# Side-chain replacements in a minibinder against YneN

The surface covered by this binder ran from a tryptophan-cysteine-lysine-proline stretch, across a loop bearing tyrosine, alanine and leucine, to a neighbouring strand. It belonged to YneN, a putative thiol:disulfide interchange protein from *Algoriphagus machipongonensis*.

Target sequence: MLKDKLEDMEGNAFKLSDSEDQKLVVHFWATWCKPCIEELPALEKAELTLEQNNFRVLLVSEETTEEINDFLEKKKIDLESFRYKEALTNLKIYALPTTFVFNEKGEKTFSKTGRINWGSEEEIQEILNLPK

Starting binder, 67 residues: GHYLEEIDVYIKNKKDLEEFMEQQGLTEKNSVELTDDGKSLITRLLKKYEDAKDDNDKYYINVYILQ

Predicted starting complex, target first:
Amino acid sequence: MLKDKLEDMEGNAFKLSDSEDQKLVVHFWATWCKPCIEELPALEKAELTLEQNNFRVLLVSEETTEEINDFLEKKKIDLESFRYKEALTNLKIYALPTTFVFNEKGEKTFSKTGRINWGSEEEIQEILNLPK
Amino acid sequence: GHYLEEIDVYIKNKKDLEEFMEQQGLTEKNSVELTDDGKSLITRLLKKYEDAKDDNDKYYINVYILQ
Repeated sequence: MLKDKLEDMEGNAFKLSDSEDQKLVVHFWATWCKPCIEELPALEKAELTLEQNNFRVLLVSEETTEEINDFLEKKKIDLESFRYKEALTNLKIYALPTTFVFNEKGEKTFSKTGRINWGSEEEIQEILNLPK
Repeated sequence: GHYLEEIDVYIKNKKDLEEFMEQQGLTEKNSVELTDDGKSLITRLLKKYEDAKDDNDKYYINVYILQ
């Protein structure tokens, strides 16, 4: 469901095979969302630890690919980004930021509305220890 | 659990705020029980939305999550 509605910054569909056997941290945000923007640098730093533990971090916004890319380039954030092609409310996401985590089987094992302290070892360990 | 947590979120519009509150499990009963002044949390959040000065203020709210 989620993967069928994602496109990368070049407009190409997200391939299901590209995420096989990986855990996913899917972080929903918008360029107008102040708490979202404030946590992006810390998330970028945490991505290194997450990637080493077989997580792939995906930034997801319902905005146009041009708006997303222009904003992230200006802020110098280097995180893999996608556009969700429908309204985020179709995913029952009513507040931003929101984070989902999916295990290697594609099952959602975590959902949090609001900021995550990506600089906190305790909060990172909570994600790393989610059920397989 | 019954822990309240203040979170820092943006919500796009009033309909999404209402959907968010329902998603969080807010009811008339627990909404009053969760405040220390006897006022409904639902009413307070809707009032905060209505009192916002511009679109940016309307989309920035602190909310409480039932756990």

All structures and binding effects here were computed, not measured.

At the start, the binder's first strand set Tyr10 against target residues Trp32 through Pro35, while its first helix lay over the target's Tyr94 and Ala95. Each design was built on, and compared with, the best so far, which we will call the template.

## Glutamine 24 to glutamate

Changing glutamine 24 to glutamate weakened the modelled interaction. Gln24, in the first helix, had no stable contact with the target, and the variant could not be placed reliably, so contacts did not explain the loss.

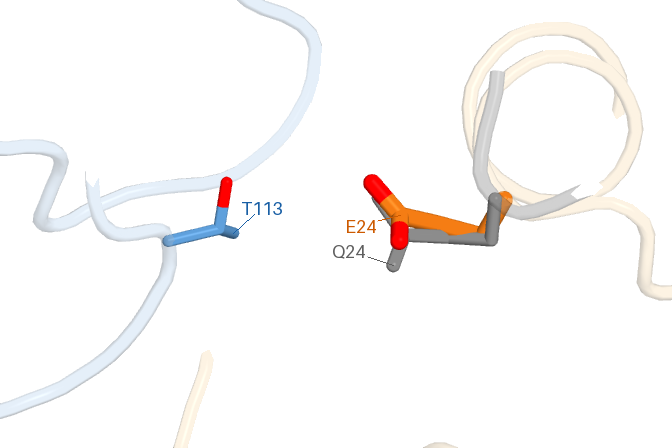
Glutamine 24 to glutamate, with the old side chain gray, the new one orange and target Thr113 blue. Dashes in these pictures mark polar contacts in a single prediction; the text goes by what most predictions agree on, which may be fewer bonds.

## Threonine 43 to valine

The design with threonine 43 to valine scored above the template and took its place. Neither side chain, on the third strand, kept contact with the target. Elsewhere, binder Leu66 gained contact with target Trp32, while binder Ile7 left target Thr113 and binder Asp8 lost its salt bridge to target Arg115. Valine suits strands, so the benefit may have come through the binder's own fold.

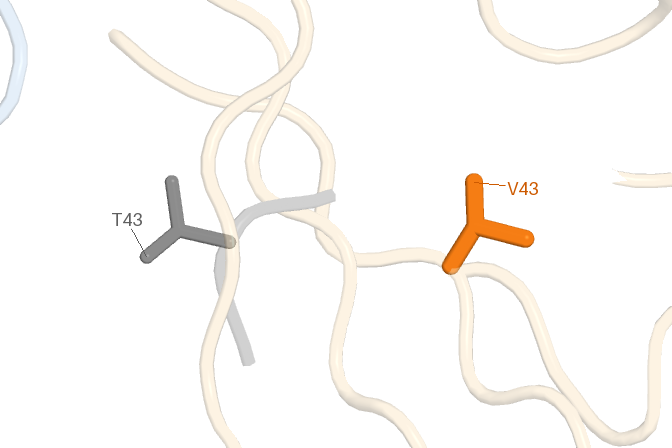
Threonine 43 to valine, with the old binder laid onto the new pose and no target residue near enough to draw.

## Aspartate 16 to tryptophan

Aspartate 16 to tryptophan was expected to hurt. From the first helix, aspartate had touched only the target's Tyr94; tryptophan reached Leu88, Thr89 and Ala95 as well. Notice that more contact did not mean a better design. Perhaps the bulky indole fitted awkwardly.

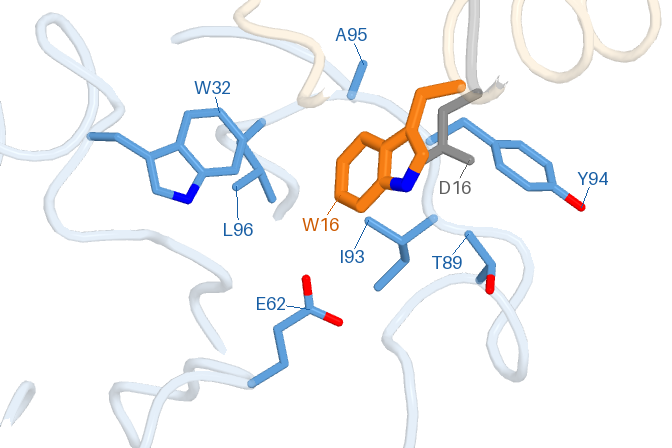
Aspartate 16 to tryptophan, among target residues including Thr89, Tyr94 and Ala95.

## Phenylalanine 20 to isoleucine

With phenylalanine 20 to isoleucine, the design was predicted to bind far worse. The ring had extended from the first helix onto target Tyr94, Ala95 and Thr113, and without it no dependable pose emerged. A shorter, beta-branched side chain probably could not cover that patch.

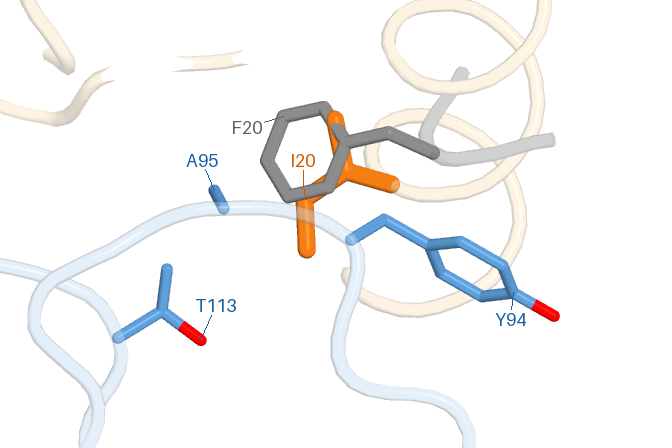
Phenylalanine 20 to isoleucine, with target Tyr94, Ala95 and Thr113.

## Glutamine 23 to methionine

Glutamine 23 to methionine scored below the template. This helix position still rested on target Tyr94, which binder Ile11 now also touched, but its hydrogen bond to the backbone of target Lys92 disappeared. Methionine lacks glutamine's amide, which likely accounted for the loss.

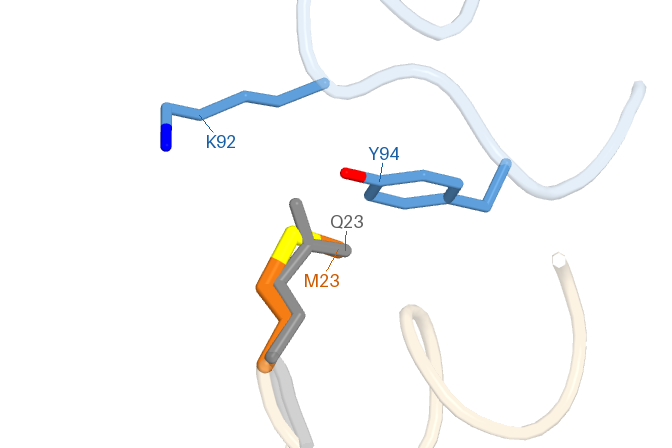
Glutamine 23 to methionine, beside target Lys92 and Tyr94.

## Aspartate 16 to phenylalanine

Aspartate 16 to phenylalanine left predicted binding about the same, and the template stayed. The ring added target Thr89 to the existing Tyr94 contact, with neither a clear benefit nor tryptophan's penalty.

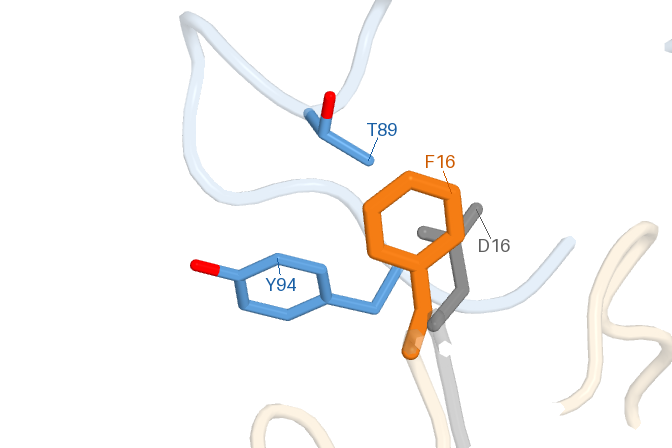
Aspartate 16 to phenylalanine, with target Thr89 and Tyr94.

## Serine 40 to phenylalanine

After serine 40 to phenylalanine, the modelled interaction got stronger, and this design became the template. Serine, on the third strand, had made no lasting target contact, and phenylalanine only grazed target Trp32. Meanwhile, binder Asp16 loosened from target Tyr94, and binder Phe20 from target Thr113. These contacts offered no clear explanation for the gain.

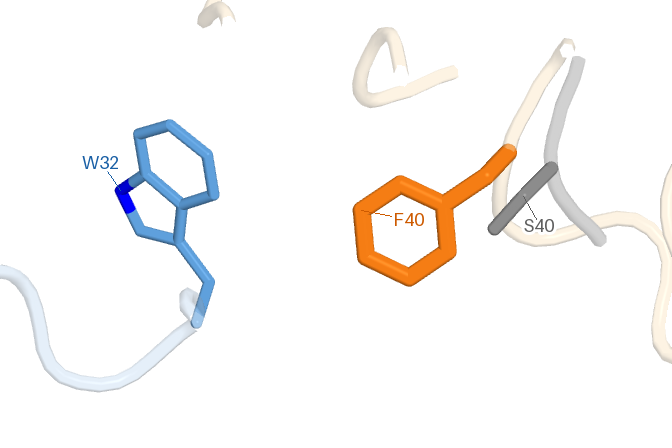
Serine 40 to phenylalanine, near target Trp32.

## Aspartate 16 to isoleucine

Aspartate 16 to isoleucine scored about level with the template and was set aside. Isoleucine settled against target Thr89 and Tyr94, which aspartate now merely brushed, but the closer fit brought no evident advantage.

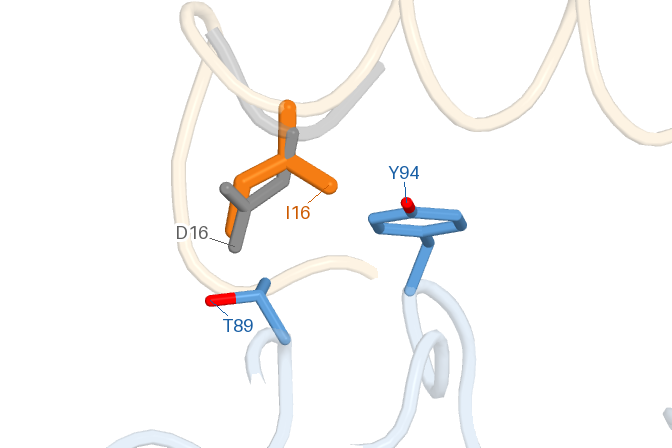
Aspartate 16 to isoleucine, with target Thr89 and Tyr94.

## Histidine 2 to asparagine, aspartate 16 to isoleucine, glutamate 19 to leucine, threonine 35 to serine

This design combined histidine 2 to asparagine, aspartate 16 to isoleucine, glutamate 19 to leucine and threonine 35 to serine. It was predicted to bind better, and all four replacements entered the template.

Binder loop positions 2 and 35 had no persistent target contact before or after. Ile16 again lay against target Thr89 and Tyr94, and Leu19 took over glutamate's contact with that tyrosine. Trading two charges for hydrocarbon beside an aromatic ring may have helped. Still, we could credit no single replacement, and isoleucine alone had made little difference.

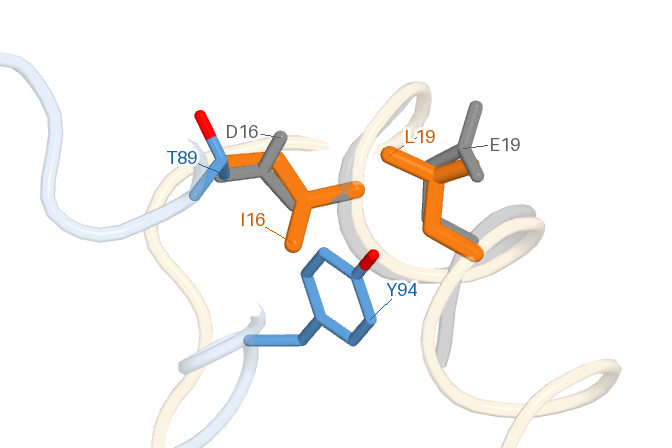
Aspartate 16 to isoleucine and glutamate 19 to leucine, with target Thr89 and Tyr94.

## Leucine 19 to alanine

Trimming leucine 19 to alanine hardly altered the modelled interaction, so leucine stayed. Even a methyl group reached target Tyr94, suggesting that leucine's extra bulk contributed little.

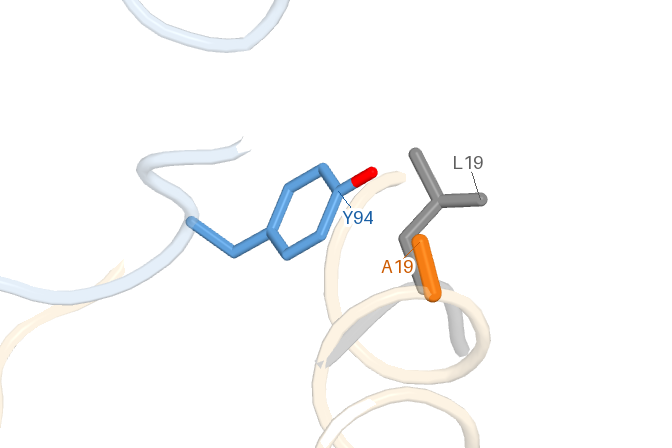
Leucine 19 to alanine, beside target Tyr94.

## Isoleucine 11 to glutamine

Isoleucine 11 to glutamine was expected to hurt badly. Isoleucine, on the first strand, had sat against target Ala95, whereas the variant's placement was uncertain. A polar amide was presumably a poor partner for alanine's methyl group, which offers no hydrogen bond.

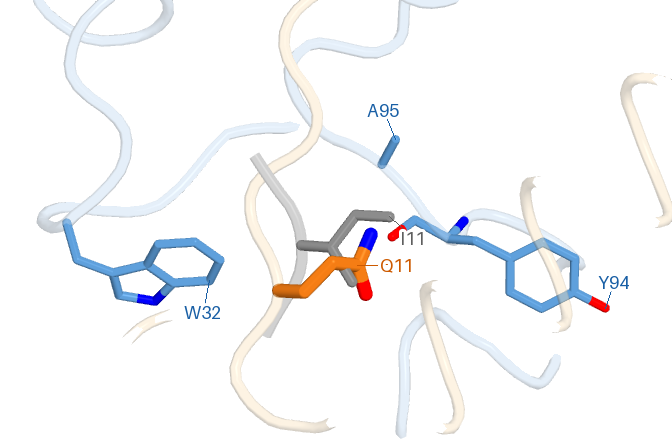
Isoleucine 11 to glutamine, laid onto the earlier design's pose, with target Trp32, Tyr94 and Ala95.

## Isoleucine 16 to leucine

With isoleucine 16 to leucine, the design was predicted to bind about as well, and the template was unchanged. Leucine kept target Thr89 but lost Tyr94, a contact apparently dispensable from this position.

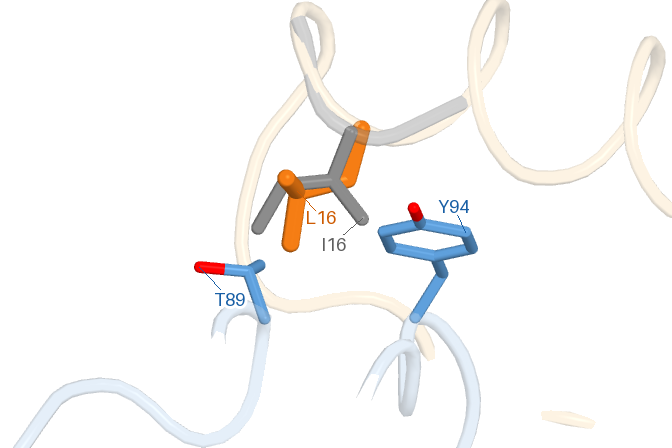
Isoleucine 16 to leucine, with target Thr89 and Tyr94.

## Phenylalanine 20 to leucine

Phenylalanine 20 to leucine made the modelled interaction weaker. Both side chains met target Tyr94 and Ala95, so the partners alone did not explain it. Together with the isoleucine result, this suggested that a broad, flat ring fitted better than an aliphatic side chain.

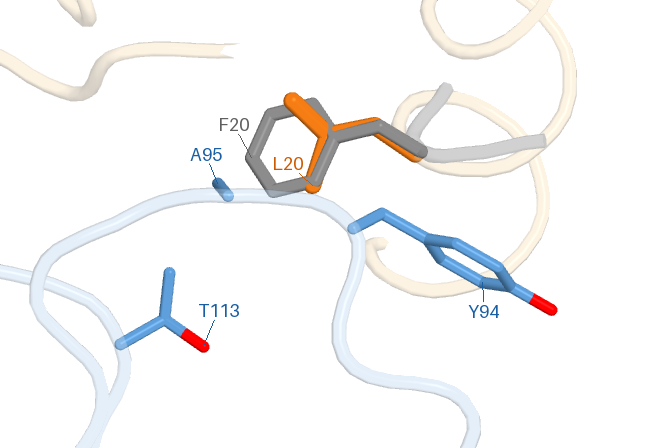
Phenylalanine 20 to leucine, with target Tyr94, Ala95 and Thr113.

## Tyrosine 10 to isoleucine, leucine 19 to alanine, glutamine 23 to glutamate, leucine 66 to alanine

Tyrosine 10 to isoleucine, leucine 19 to alanine, glutamine 23 to glutamate and leucine 66 to alanine together scored far below the template.

Ile10 preserved the backbone hydrogen bond with target Leu96 and most of tyrosine's contacts, but missed target Lys34. Glu23 lost the hydrogen bond to target Lys92, and Ala66, on the fourth strand, fell short of target Trp32. New contacts from binder Val9 and Phe20 to target Thr113 did not compensate. Since Ala19 alone had been tolerated, suspicion fell on the other three, whose effects could not be separated.

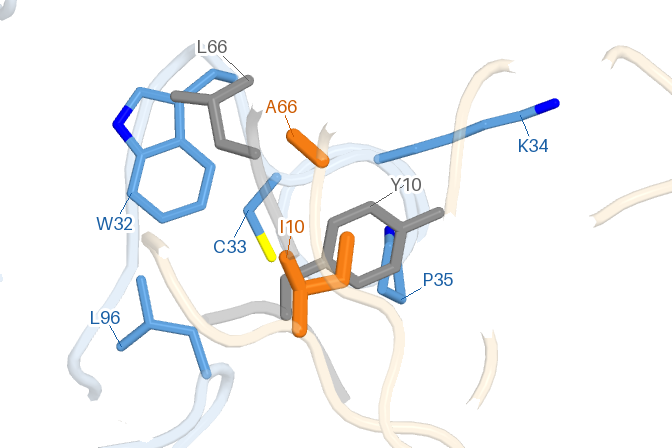
Tyrosine 10 to isoleucine and leucine 66 to alanine, with target Trp32, Cys33, Lys34, Pro35 and Leu96.

## Isoleucine 16 to threonine

Isoleucine 16 to threonine was expected neither to help nor to hurt appreciably, and was not kept. The smaller, more polar residue held target Tyr94 and released Thr89, so that contact also seemed optional.

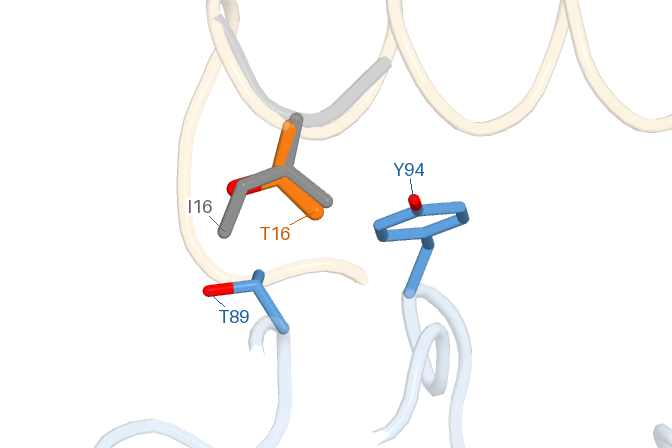
Isoleucine 16 to threonine, with target Thr89 and Tyr94.

## Leucine 19 to histidine

Leucine 19 to histidine roughly tied with the template, which was retained. Histidine leaned on target Tyr94 as leucine had, consistent with a permissive position.

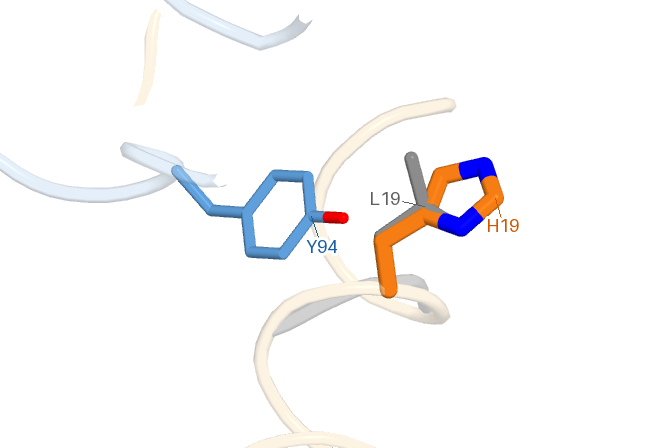
Leucine 19 to histidine, beside target Tyr94.

## The resulting binder

The best design carried threonine 43 to valine, serine 40 to phenylalanine, and the jointly introduced Asn2, Ile16, Leu19 and Ser35. It was predicted to bind far better than the start, with a confidently modelled interface.

Final sequence: GNYLEEIDVYIKNKKILELFMEQQGLTEKNSVELSDDGKFLIVRLLKKYEDAKDDNDKYYINVYILQ

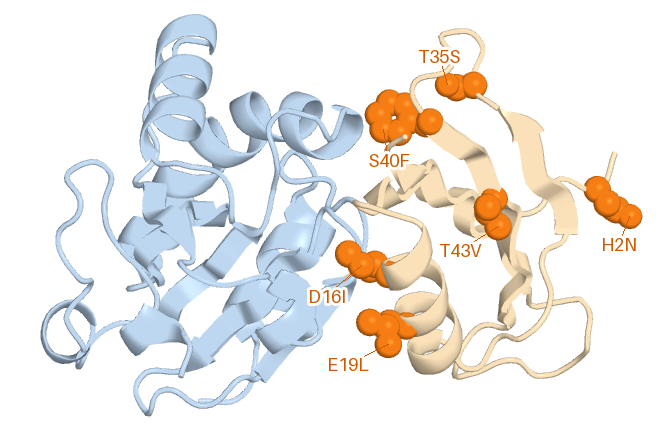
The whole final complex, with the target pale blue, the binder pale orange and side chains that differ from the start as orange spheres.

## What YneN wanted from a binder

The predictions favored nonpolar cover for target Ala95, supplied by binder Val9, Ile11 and Phe20. They preferred the aromatic ring at position 20, and at 23 a glutamine able to hydrogen-bond to the backbone of target Lys92.

The best model also kept binder Tyr10 across target Trp32 through Pro35, with its backbone bonded to target Leu96. Binder Leu66 lay on target Trp32, and binder Lys12 formed a salt bridge with target Glu62, though none of these three was tested alone. Val43 and Phe40 were expected to help despite little or no direct contact.

Binder positions 16 and 19 accepted varied side chains. The choices to avoid, by these predictions, were glutamine at 11, tryptophan at 16, isoleucine or leucine at 20, methionine at 23, glutamate at 24, and the combined replacement of positions 10, 19, 23 and 66.